How can a binder cover a patch of greasy side chains while also accommodating the charges and backbone groups around it? The pentapeptide repeat protein from Methylococcus poses this problem at a site made of loops, where leucines, valines and alanines lie among lysines and aspartates. The binder here is a nanobody. All structures are computer models, and every effect on binding is predicted from them rather than measured.

Target sequence: MDVKKDLEKADLPGADLAYVDLSKGNLESANLPRADLRGADLRRADLSRANLSKADLSGAYLYGADLNGADLSGVKGADLENAITTRATTCPNKKPGPCRRDDWY

Starting nanobody: EVQLVESGGGLVQPGRSLTLSCAASGFTFRDYFSGWYRQAPGKQRELVAAIYKESELYADSVKGRFTISRDNAKNSIYLQMNSLRPEDTALYYCAAKSISSVPDTYWGQGTQVTVSS

This is the structural model for those sequences.
């Protein structure tokens, strides 16, 4: 059963969202610092300009997720191999994107 | 004072249905990211379902079986649980999170759901 998954601009610091289905969801500009997103399904989600600083993305599925302009500083455990990052993205090591494997730490 | 009071838990056989209710006082659900979490013995608490504005979110393990809803007139949220399985056995908590509140999450005391033959 597919439902609307729209958290655009939602202000959810520290949210407990482990293992949630947010695939293809709209999280544009969402404020999710320190959120628990372990194992969350974020495939093809719009995370553009989202604040994910210090979030736990261990085991999260990010294939095709749009992270343009997102703040990933201090993020734990993200596999960004197939996510979309740009020069506007802040990578986990706090450097501007695109986020290469060395920038995930 | 903020209170969240859950009800509707119980012992049911596999395949049956239950409806959980959560009534709030001291704030209004309408503006909150709100939902249901569950914790089985020895496991971490996990999100089951949440509602925010017009959007509903579900854990993969309950998608298609559980439905969350909100009744703003009664200041309540509900969880319709269909096709219950033994692995749904847990203490179920109502929770609400606000962008401007301290504490940033309000929790109920929990209602037990036990699914057993």

Numbering runs sequentially along each chain, without an antibody scheme, and residues belong to the nanobody unless marked as the target's. Each trial modifies the best design so far, initially the starting nanobody, and is compared with it.

Q: What happens when F33W in CDR1 is combined with S55H in CDR2?

A: The pair comes out far behind in the prediction and is dropped. F33 originally rests against target L12 and L17, while S55 touches target D6 and hydrogen-bonds to its backbone. The variant cannot be placed reliably. Either larger side chain might crowd the interface, but their effects cannot be separated.

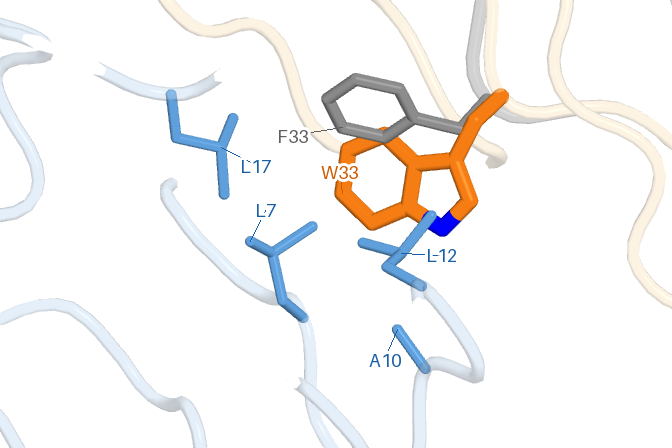
F33W is overlaid on the earlier pose, with the old side chain gray, the new one orange, and target L7, A10, L12 and L17 blue. Throughout, dashed lines are the polar contacts of just the one model drawn; the text follows the consensus of the predictions, so the two can differ.

Q: How does F33L fare together with K97T in CDR3?

A: This variant falls behind in the prediction. It replaces both the ring against the target leucines and a lysine that lies along target L12 and A15 and hydrogen-bonds to the backbone of target P13. The smaller residues may leave this patch poorly covered, though no dependable pose shows it and neither can be blamed alone.

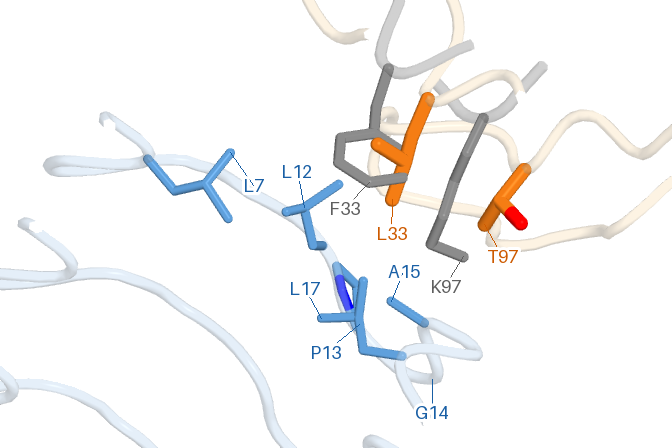
F33L and K97T are shown with target L12, P13, A15 and L17.

Q: What does Y58T do in CDR2?

A: It comes out behind in the prediction. Y58 contacts target V3 and forms a backbone-to-backbone hydrogen bond with target D21. The threonine variant's placement is uncertain, but a short, branched side chain may support that backbone pairing less well than an aromatic one.

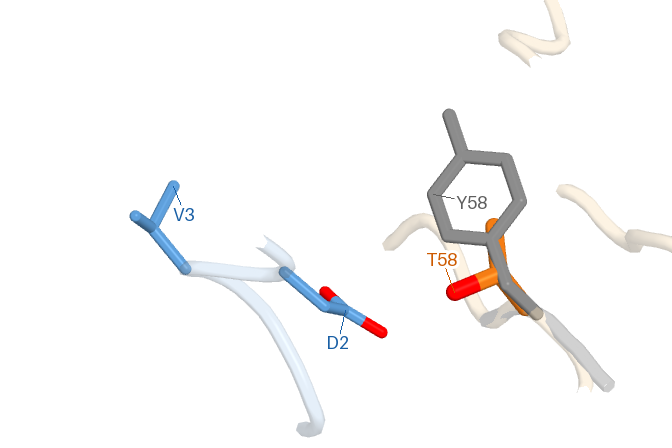
Y58T appears beside target D2 and V3.

Q: What follows from E56V, also in CDR2?

A: The prediction puts valine behind. E56 pairs its backbone with that of target K4, whereas the variant has no trustworthy pose. Valine is nonpolar and branches next to the main chain, and either property could be unsuitable here.

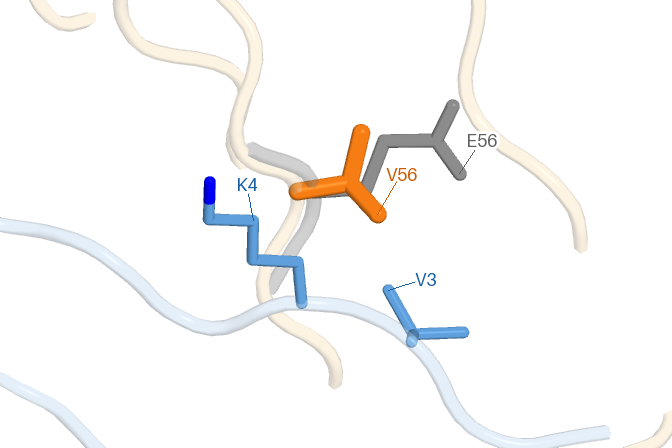
E56V is drawn with target V3 and K4.

Q: And E56Q at the same position?

A: It comes out about level, so glutamate stays. The backbone bond to target K4 gives way to glancing contact with target V3, K4 and K5. Glutamine keeps glutamate's length and polarity, which suggests that these matter more than charge in this design.

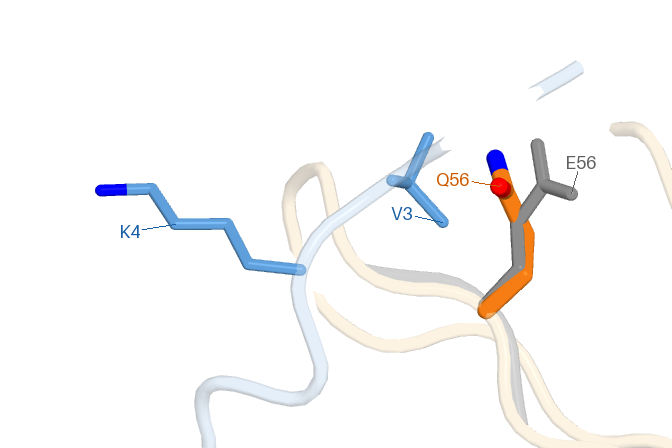
E56Q is shown near target V3 and K4.

Q: What is the effect of Y58F, which removes a hydroxyl?

A: The prediction hardly moves, and tyrosine is retained. Phenylalanine loses the contact with target V3 but preserves the backbone bond to target D21, while S55 gains a hydrogen bond to the backbone of target K4. Given the threonine result, the ring seems more useful than its hydroxyl.

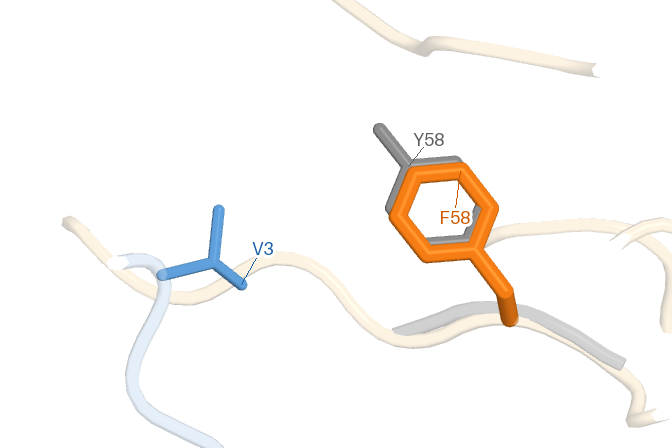
Y58F appears next to target V3.

Q: How does I99T in CDR3 compare?

A: Threonine comes out ahead in the prediction and is carried forward. Isoleucine presses against target D11, which threonine only grazes. A smaller, polar side chain plausibly spares the aspartate the cost of being shielded from water by hydrocarbon.

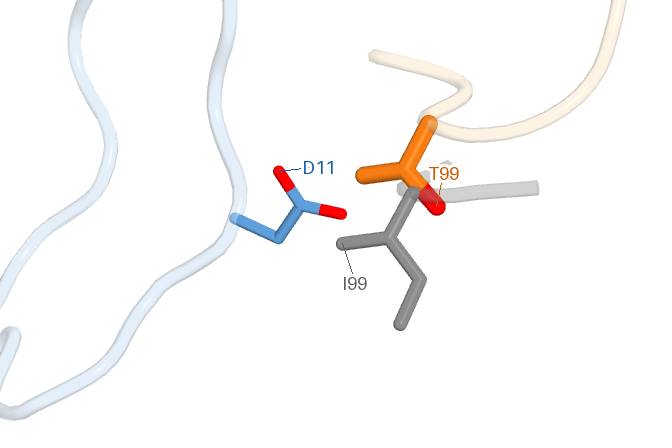
I99T is drawn beside target D11.

Q: With T99 in place, what does E56I do?

A: It finishes behind the best design so far in the prediction. Both glutamate and isoleucine touch target V3 here, but isoleucine lacks the backbone bond to target K4. Glutamine lost that bond without penalty, so the likelier difficulty is the branched, nonpolar character shared with valine.

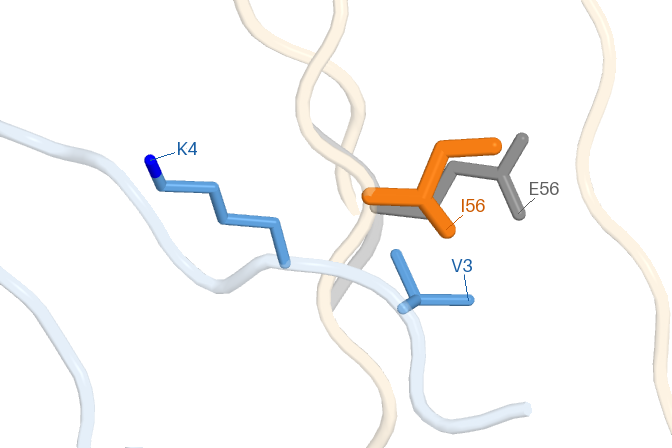
E56I is shown with target V3 and K4.

Q: What comes of K97R, which keeps the positive charge?

A: Arginine lands behind in the prediction. Like lysine, it contacts target L12 and A15 and hydrogen-bonds to the backbone of target P13, so its own contacts do not explain the result. F33 does lose contact with target L7, hinting that the bulkier group disturbs nearby packing.

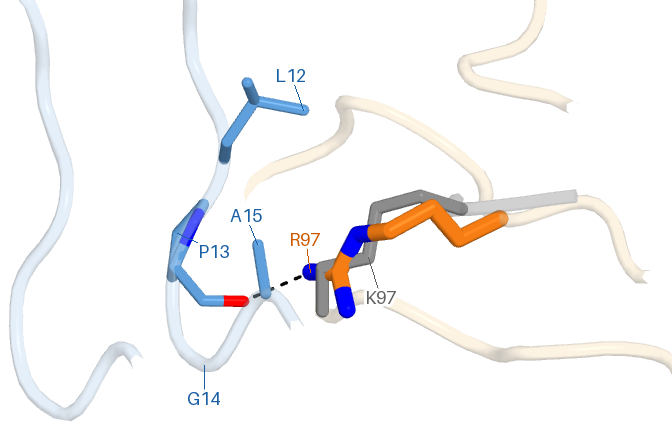
K97R appears alongside target L12, P13, G14 and A15.

Q: How does the design respond to S55D?

A: It comes out far behind in the prediction. Serine hydrogen-bonds to the backbones of target K4 and D6, while the aspartate variant yields no reliable arrangement. A carboxylate cannot donate hydrogen bonds as a hydroxyl does, and it may also be repelled by target D6.

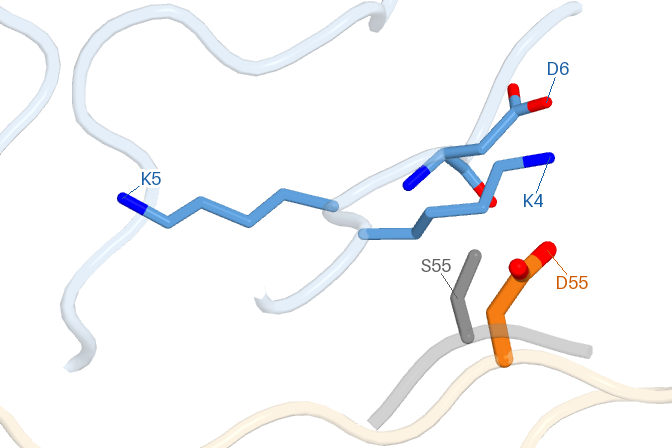
S55D is drawn with target K4, K5 and D6.

Q: What about S55A?

A: Alanine comes out ahead in the prediction and joins T99 in the best design so far. Serine's hydrogen bonds and its contact with target D6 give way to packing against target K5. Next door, E56 gains packing and a salt bridge with target K4, although F33 slips away from target L7. A small, uncharged residue may let the loop settle where that charge pair can form.

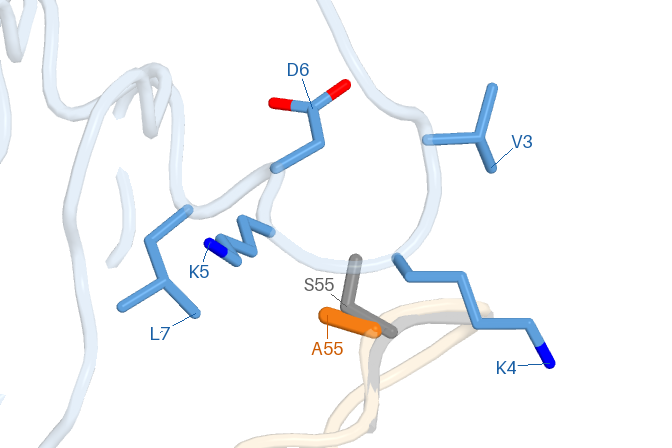
S55A is shown along target residues V3 through L7.

Q: What results from pairing R30S in CDR1 with K97L?

A: Together they fall behind in the prediction and are set aside. Position 30 has no lasting target contact before or after. Leucine keeps the contact with target A15 but gives up lysine's contacts with target L12 and P13, including the hydrogen bond, while S100 gains a backbone hydrogen bond to target D11. The cost could come from those losses or from an indirect effect of R30S.

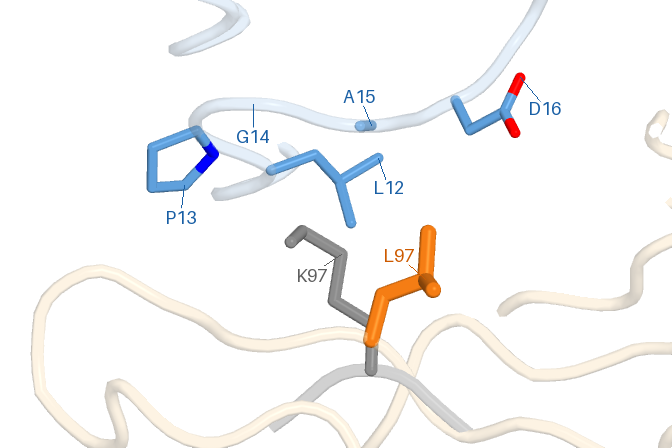
K97L appears with target L12, P13, A15 and D16.

Q: Where does E56H leave the design?

A: It ends up behind in the prediction. Histidine preserves the backbone bond to target K4 but loses the packing and salt bridge with that lysine, and L57 loses contact with target V20. A mostly neutral ring is probably a poor substitute for a flexible acid here.

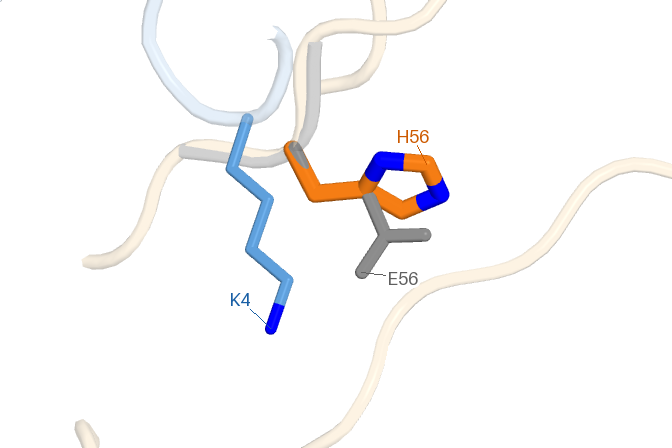
E56H is drawn next to target K4.

Q: What happens when K97L is accompanied by S98G, its neighbour in CDR3?

A: This pair comes out ahead in the prediction, and both substitutions are kept. Of lysine's partners, leucine again retains only target A15. S98 had no consistent contact, and glycine merely brushes target D11, L12 and P13. Elsewhere, F33 regains target L7, and S100 adds a backbone hydrogen bond to target D11 and a hydrogen bond to target N31. Glycine's flexibility may help the loop fit around leucine, but neither substitution is tested alone.

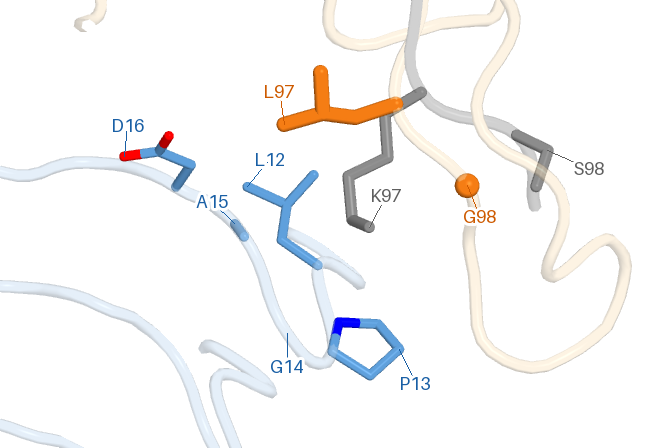
K97L and S98G are shown along target residues L12 through D16.

Q: How does S100Y fare, further along CDR3?

A: The prediction places it far behind. Tyrosine keeps the backbone bond to target D11 and lies against target P13, N31 and P33, but serine's side-chain hydrogen bonds to target D11 and N31 disappear. D60 also loses its backbone pairing with target Y19, T99 loses contact with target D11, and K63 approaches the like-charged target K5. Such scattered changes suggest that the ring shifts the whole nanobody.

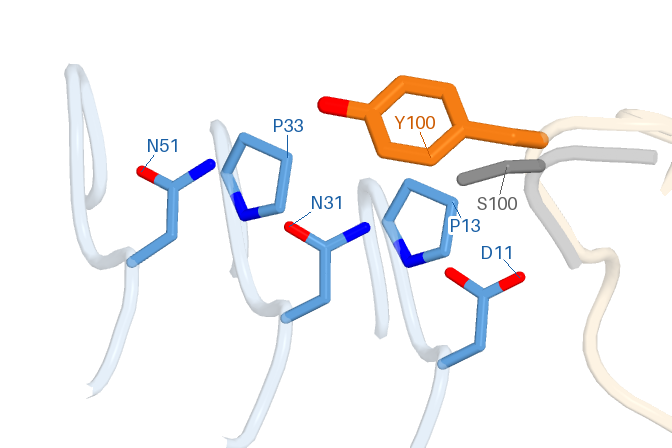
S100Y appears among target D11, P13, N31 and P33.

Q: What does E54D do in CDR2?

A: It comes out roughly even in the prediction and is not adopted. Glutamate only skims target V3 and K4, and aspartate only skims target K4. Shortening a peripheral side chain while keeping its charge apparently matters little.

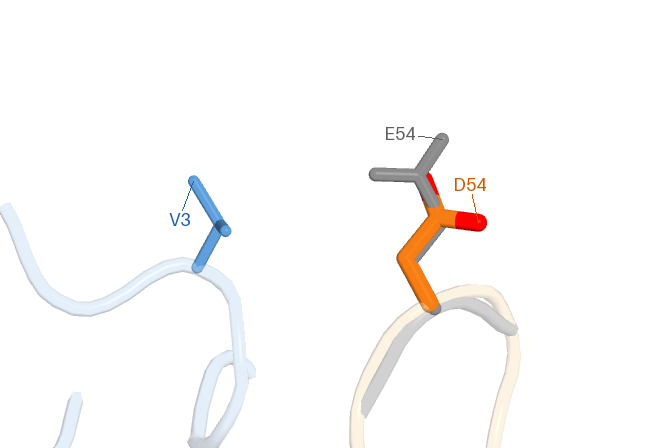
E54D is drawn near target V3.

The best design overall carries S55A, K97L, S98G and I99T. It comes out far ahead of the start in the prediction, with a confidently modelled interface.

Final nanobody: EVQLVESGGGLVQPGRSLTLSCAASGFTFRDYFSGWYRQAPGKQRELVAAIYKEAELYADSVKGRFTISRDNAKNSIYLQMNSLRPEDTALYYCAALGTSSVPDTYWGQGTQVTVSS

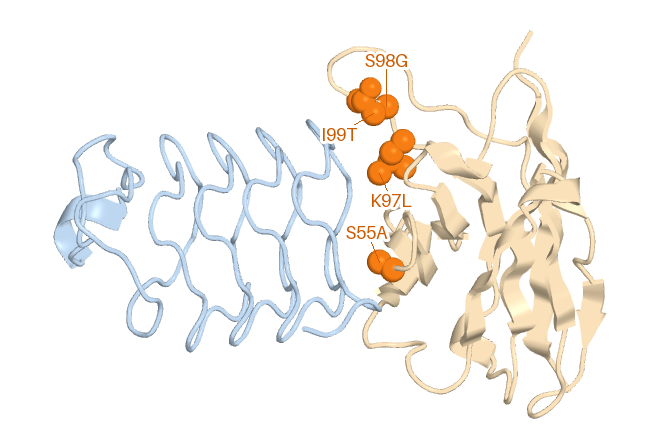
The final complex shows the target in pale blue and the nanobody in pale orange, with the substituted side chains as orange spheres.

The predictions favor a binder that covers target L7, L12, L17, V20 and L22 with hydrophobic side chains, here F33, L47, Y52 and L57. Polar contacts surround them: the backbones of E56, Y58 and D60 pair with target K4, D21 and Y19, while framework residues Y37, Q44 and K63 engage target D16, R38 and D21, respectively. Most of these positions are never varied, so their roles rest on the modelled structure.

In CDR2, the predictions favor a small, uncharged residue at 55, a long, flexible polar one at 56, with glutamate able to pair with target K4, and an aromatic ring at 58. In CDR3, they favor leucine and glycine together at 97 and 98, and small hydroxyl-bearing residues at 99 and 100 near target D11. They disfavor aspartate at 55, branched hydrophobic residues or histidine at 56, threonine at 58, arginine at 97 and a bulky ring at 100, even when that ring makes new contacts.